# A nanobody against a QdtA cupin protein

The starting design is a 116-residue nanobody that uses framework residues and all three CDRs to meet its target, a sugar 3,4-ketoisomerase QdtA cupin domain-containing protein from unclassified Nonlabens. Nothing here is measured experimentally: structures and binding effects alike are computational predictions.

Target: MIKPRLINGGIARDHRGSITFNNDLDLTAVKRMYCVHNENTDLRRGWQGHRIEQRWFTAIQGSFKVDLVHLDSFDVKMDYHSSFVLTGDISQTLWIPAGYVSCIKANTLENKLLIFADYKMGEIEDEYRFDLGHFNLF

Starting design: EVKLVESGGGLVQPGGSLRLSCAASGSTVRFYYMGWYRQTPGKQRDLVADISSSGSALYGDSVKGRFTISRDNTKNTVYLQMNSLKPEDTAVYYCYGISKDRTRYWGQGTQVTVSS

This is the structural model for those sequences.
Amino acid sequence: MIKPRLINGGIARDHRGSITFNNDLDLTAVKRMYCVHNENTDLRRGWQGHRIEQRWFTAIQGSFKVDLVHLDSFDVKMDYHSSFVLTGDISQTLWIPAGYVSCIKANTLENKLLIFADYKMGEIEDEYRFDLGHFNLF
Amino acid sequence: EVKLVESGGGLVQPGGSLRLSCAASGSTVRFYYMGWYRQTPGKQRDLVADISSSGSALYGDSVKGRFTISRDNTKNTVYLQMNSLKPEDTAVYYCYGISKDRTRYWGQGTQVTVSS
């Protein structure tokens, strides 16, 4: 079973400010980018995910909690849930393999989550959506 | 070259049952997942259910507990037993398969109508 993982980068600082970078992040498969802003910290976006498409999540402003469910593991009641906190204060990208659905919640009122994906919009029909209560986690 | 052919759709009264079948023909393609989406006119396709080759089943919110998905790997066929049908289940039901290389294949659809 392929698991999601954090890809760590770094921050270079001097008198002009900082450069946040991630040299271990491989972008060759990326075909689409978008940015999520949650209007408040009570809002959850989810569950949404894919069996074919993979995604990369990077907080560029504020902080997010990202919950992930592995669809095949949920059906058999095995270790299916993972939780991550992403913050714009450090260089981290969460890689989400195919077969996961996500739920995104902002921890801060100012927030932006940059998302990459490896399929163009409309290129495939691969949307898996469930109500927030589907997996009995909230 | 791969053809997915649905059968078993039709008209049924509320509370009734139908069994859908979908067979893959004309190919040696093996599917990791087989399943069903449904579409009401003017809306996006909604997941009904899918099932892995090992038998791991996944159900959409609106059908959990009422529908049962199964498959016969030797016949490359997926089945959907639909019980306790409601008018809200009225839709075109599309069979799909996801192959090892993550290609998705679609059937042509079969109409299910739940009406008095």

Numbering runs sequentially along each chain, without an antibody scheme. The binder's Tyr33 and Asp50 hold target Arg51, while CDR2 lies against helical residues around target Asp72 and Asp75. Binder Leu47 and Leu58 cover the target's strand residues Tyr128 and Phe130. CDR3 reaches target loops bearing Ile52, Glu125 and Asp126.

Each variant is compared with the parent sequence, the best design so far, and its mutations are kept only if predicted binding improves.

## R104S

Binder Arg104, in CDR3, forms a salt bridge with target Asp126 and hydrogen bonds to target Tyr128 and the Glu125 backbone. With R104S in place, the binder is predicted to fall far short of the parent sequence. No reliable pose emerges, probably because serine is too short to reach these partners.

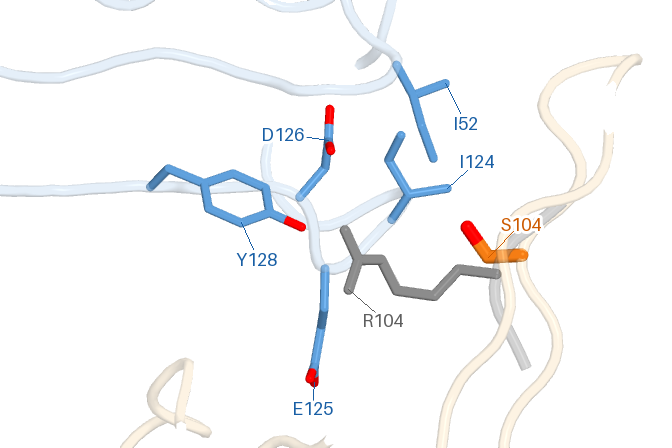
R104S, with the old side chain gray, the new one orange, and target Ile52, Ile124, Glu125, Asp126 and Tyr128 blue. Only one of the repeated predictions is pictured each time, with dashes for its possible hydrogen bonds; the text counts only contacts that most of the models share.

## A57R

In CDR2, Ala57 hydrogen bonds through its backbone to target Asp75. A57R makes for a better predicted binder. Arginine keeps that bond and adds a salt bridge to the same aspartate, suggesting that positive charge suits this acidic patch. A57R is carried forward.

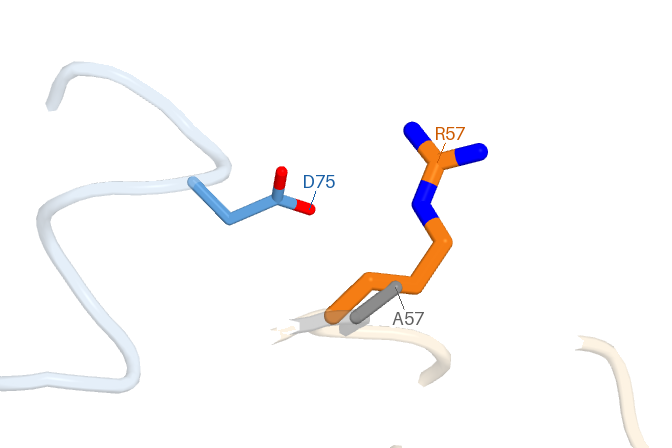
A57R beside target Asp75.

## D50M

Asp50, in CDR2, rests against target Arg51 in a salt bridge and hydrogen bonds to target Tyr128. Predicted binding with D50M worsens sharply. The complex has no dependable pose, plausibly because neutral methionine leaves the target arginine without its countercharge.

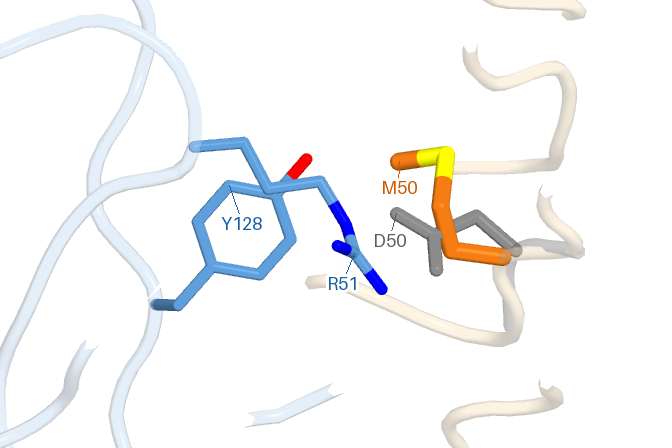
D50M overlaid on the parent's pose, with target Arg51 and Tyr128.

## R104Y

This mutation puts an aromatic ring where CDR3's arginine contacts target Glu125, Asp126 and Tyr128. According to the prediction, the R104Y variant binds better than the parent sequence. Tyrosine lies against target Ile52, Glu125 and Asp126 and hydrogen bonds to Asp126 and Tyr128, although binder Asp50 loses its bond to the latter. Broader packing with a polar tip apparently outweighs the lost salt bridge. R104Y is kept.

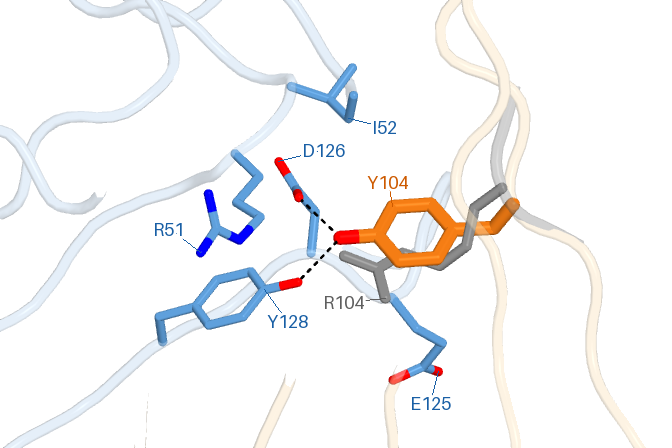
R104Y among target Arg51, Ile52, Glu125, Asp126 and Tyr128.

## Y104V

Consider Y104V, which exchanges that tyrosine, with its packing and hydrogen bonds, for a branched aliphatic residue. It greatly hurts predicted binding. Valine only grazes target Ile52 and Glu125, and probably lacks both reach and polarity. Elsewhere, binder Asp50 regains its bond to target Tyr128 and binder Arg57 loses its salt bridge.

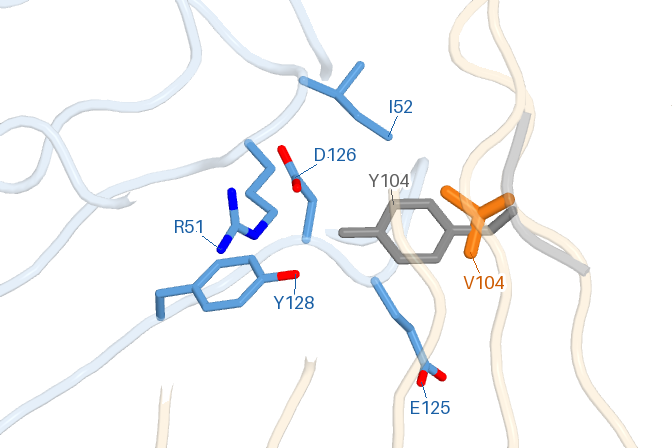
Y104V among target Arg51, Ile52, Glu125, Asp126 and Tyr128.

## S56G

Ser56, in CDR2, sits against target Asp72 and hydrogen bonds to its backbone. The computed effect of S56G on binding is strongly detrimental. Glycine makes only slight contact with target Asp75, and binder Arg57 loses its salt bridge. Removing the side chain may both empty a contact and loosen the loop.

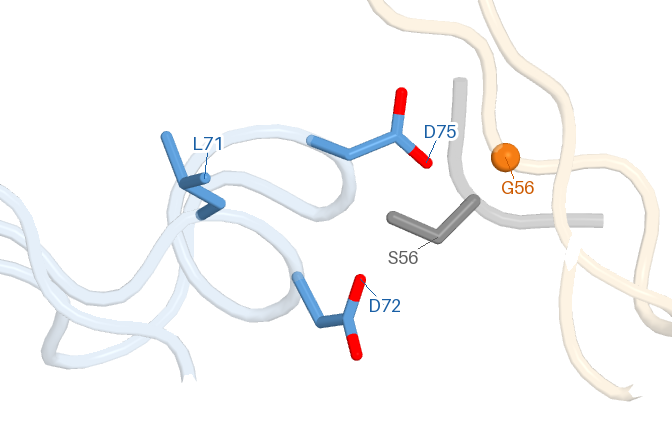
S56G near target Leu71, Asp72 and Asp75.

## S56H

Histidine offers a ring in place of the same serine at target Asp72. With S56H, the binder is predicted to outperform the parent sequence. The ring presses against target Asp72 and Val76. This added surface seems to compensate for losing both serine's hydrogen bond and the binder's Arg57 salt bridge. S56H joins the parent sequence.

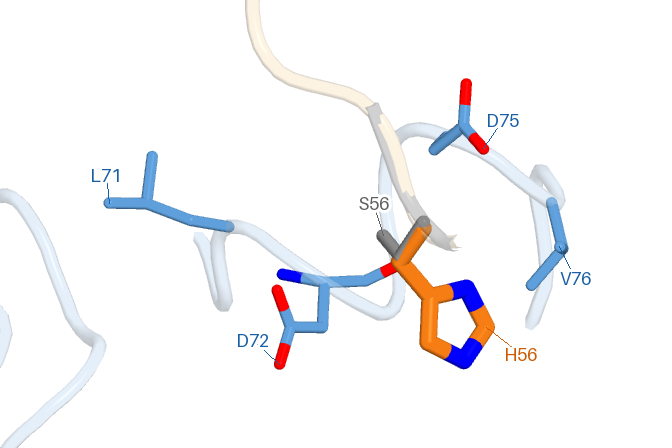
S56H near target Leu71, Asp72, Asp75 and Val76.

## Y33M, R57G and Y59W

Tyr33, in CDR1, packs against and hydrogen bonds to target Arg51 and Asp72. In CDR2, the Arg57 backbone bonds to target Asp75, and Tyr59 skims target Phe130 and His134. Together, Y33M, R57G and Y59W make for a much worse predicted binder, without a trustworthy pose. Losing the binder's Tyr33 contacts is a plausible cause, but the three effects cannot be separated.

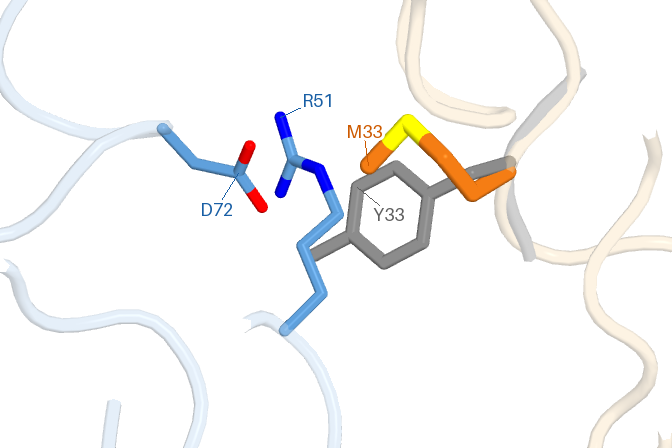
Y33M overlaid on the parent's pose, with target Arg51 and Asp72.

## R30K

Arg30, in CDR1, has no lasting contact with the target. Predicted binding with R30K holds about level. Lysine likewise finds no steady partner, as might be expected of a conservative exchange outside the interface. The parent sequence keeps arginine.

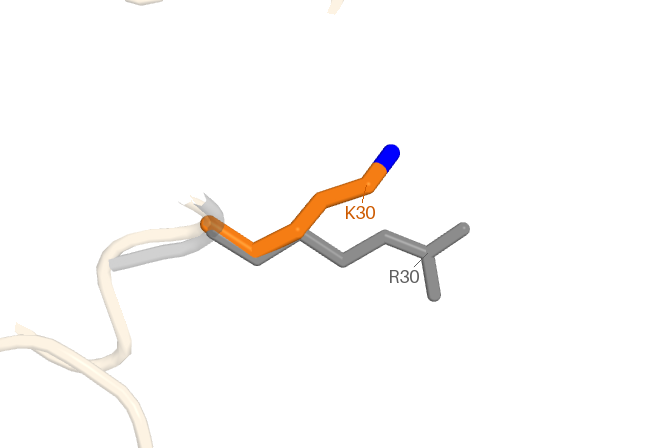
R30K, with no target residue close enough to draw.

## S52P

Binder Ser52, in CDR2, lightly brushes target Asp72. The S52P variant is predicted to bind far worse than the parent sequence. Proline makes similarly slight contact, but binder His56 shifts its packing from target Asp72 to Asp75, and binder Asp50 gains a bond to target Tyr128. Proline's constrained backbone may distort the loop.

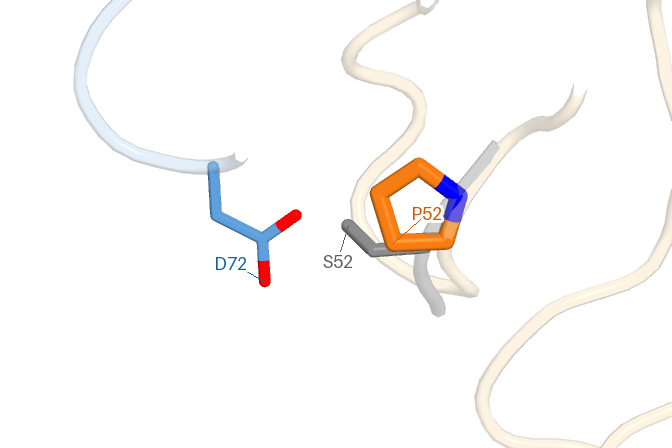
S52P beside target Asp72.

## H56N

Next comes H56N, which substitutes an amide for the CDR2 ring resting on target Asp72 and Val76. It severely weakens predicted binding, and no reliable pose is found. Since the smaller serine is workable here, the result probably reflects shape or bonding geometry more than size alone.

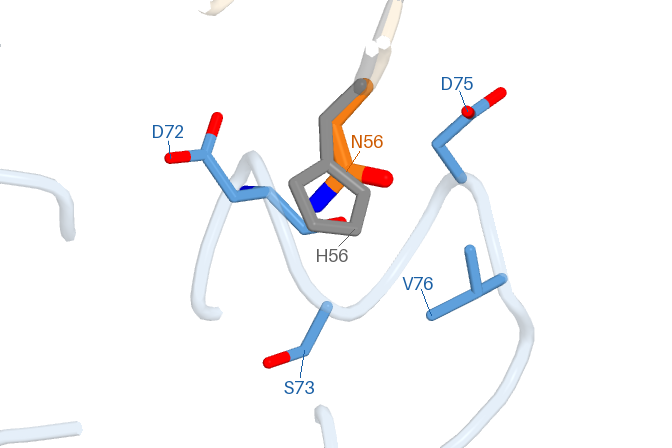
H56N overlaid on the parent's pose, with target Asp72, Ser73, Asp75 and Val76.

## Y59G

Tyr59, in CDR2, makes only glancing contact with target Phe130 and His134. The predicted effect of Y59G on binding is highly unfavorable, and the binder cannot be placed with confidence. The contacts do not explain this; the tyrosine may support the nanobody's own structure.

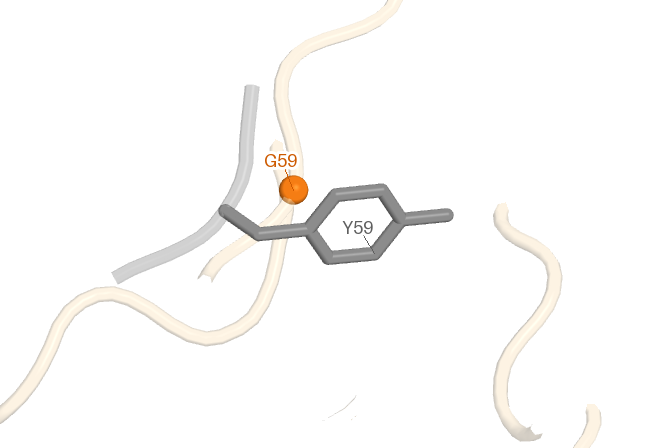
Y59G, with no target residue close enough to draw.

## Y96F

Tyr96, in CDR3, hydrogen bonds to target Tyr128. With Y96F in place, the binder is expected to underperform the parent sequence. Phenylalanine scarcely meets target Tyr128, which also loses its bond from binder Tyr104 while gaining a bond and packing from binder Asp50. The salt bridge between binder Arg45 and target Glu125 disappears too. The hydroxyl appears to organize a wider polar network.

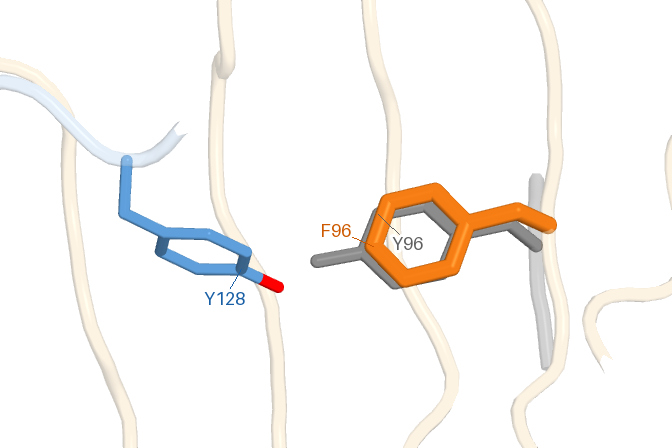
Y96F beside target Tyr128.

## R102M

Arg102, in CDR3, leans on target Ile52. R102M makes for a far poorer predicted binder, with no dependable pose. Methionine could in principle pack similarly, so that contact alone does not explain the loss. Arginine's charge may matter near the target's acidic surface.

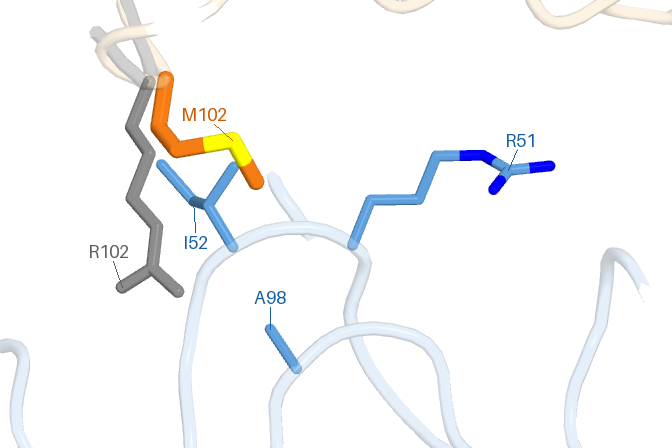
R102M overlaid on the parent's pose, with target Arg51, Ile52 and Ala98.

## Y32H, S54K and R57K

Tyr32 in CDR1 and Ser54 in CDR2 have no consistent target partners, while binder Arg57 bonds through its backbone to target Asp75. Predicted binding with Y32H, S54K and R57K improves. In the binder, Lys57 keeps the backbone bond, His32 and Lys54 make no stable contacts, and His56 loses its packing against target Val76. No new contact accounts for the gain. Added positive charge may help, but no single mutation can be credited. All three are carried forward.

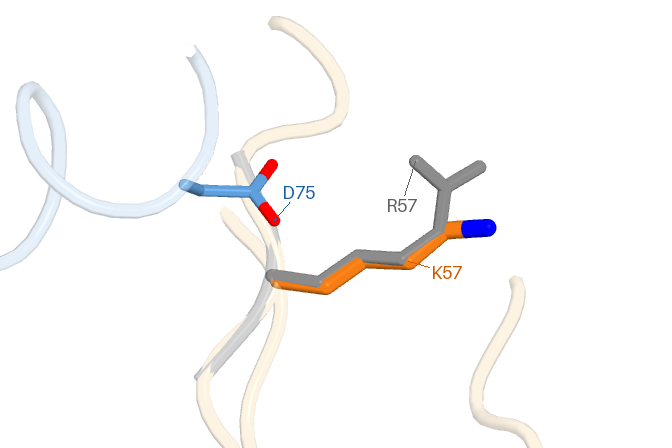
R57K beside target Asp75.

## K57A

This mutation restores the original alanine where binder Lys57 bonds through its backbone to target Asp75. According to the prediction, the K57A variant binds worse than the parent sequence. The backbone bond survives, which points to the side chain. Positive charge probably helps here even without a persistent salt bridge.

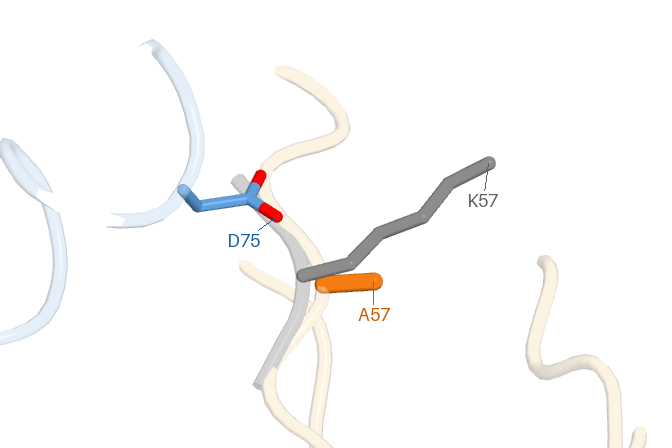
K57A beside target Asp75.

## Y104I

Take Y104I, at the CDR3 tyrosine that now packs against target Ile52 and Asp126 and hydrogen bonds to target Asp126 and Tyr128. It hurts predicted binding. Isoleucine retains only the Ile52 packing. Binder Asp50 gains a bond to target Tyr128, and binder Arg102 gains one to the target's Ile52 backbone and a salt bridge with target Asp118. These apparently cannot replace tyrosine's reach and hydroxyl.

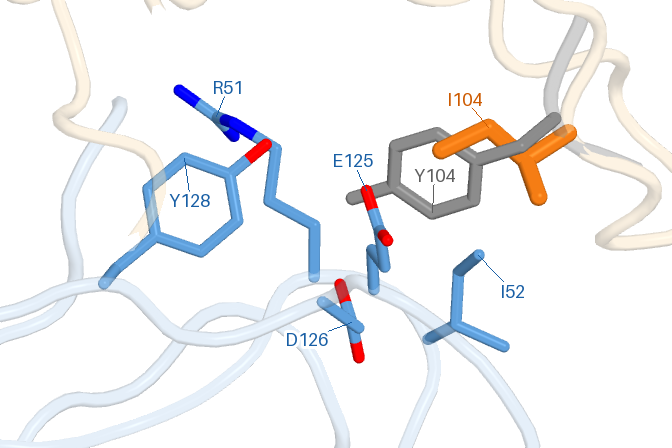
Y104I among target Arg51, Ile52, Glu125, Asp126 and Tyr128.

## The resulting design

The best design carries Y32H, S54K, S56H, A57K and R104Y relative to the start. It is predicted to bind far better than the starting design, and its interface is modelled with confidence.

Final sequence: EVKLVESGGGLVQPGGSLRLSCAASGSTVRFHYMGWYRQTPGKQRDLVADISSKGHKLYGDSVKGRFTISRDNTKNTVYLQMNSLKPEDTAVYYCYGISKDRTYYWGQGTQVTVSS

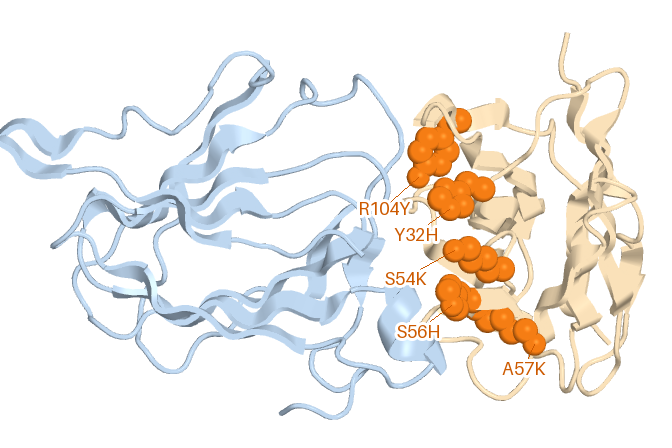
The whole final complex, with the target pale blue, the binder pale orange, and side chains that differ from the start as orange spheres.

## What this target asks of a binder

The predictions favor side chains that combine packing with polar bonds. At binder position 104, tyrosine does best, reaching target Ile52 while bonding to target Asp126 and Tyr128; arginine is workable. Position 96 favors tyrosine with its hydroxyl, and position 50 an acidic partner for target Arg51. Binder Tyr33 spans target Arg51 and Asp72, and binder Leu47 and Leu58 cover the aromatic strand, though none of these three is tested alone.

Beside the target's acidic helical patch, the predictions favor histidine at binder position 56 and arginine or lysine at 57. In CDR3, they prefer arginine to methionine at 102.

They argue against serine, valine or isoleucine at 104, methionine at 50, and glycine or asparagine at 56. They also disfavor proline at 52 and glycine at 59, where residues that hardly meet the target may still hold the binding surface in shape.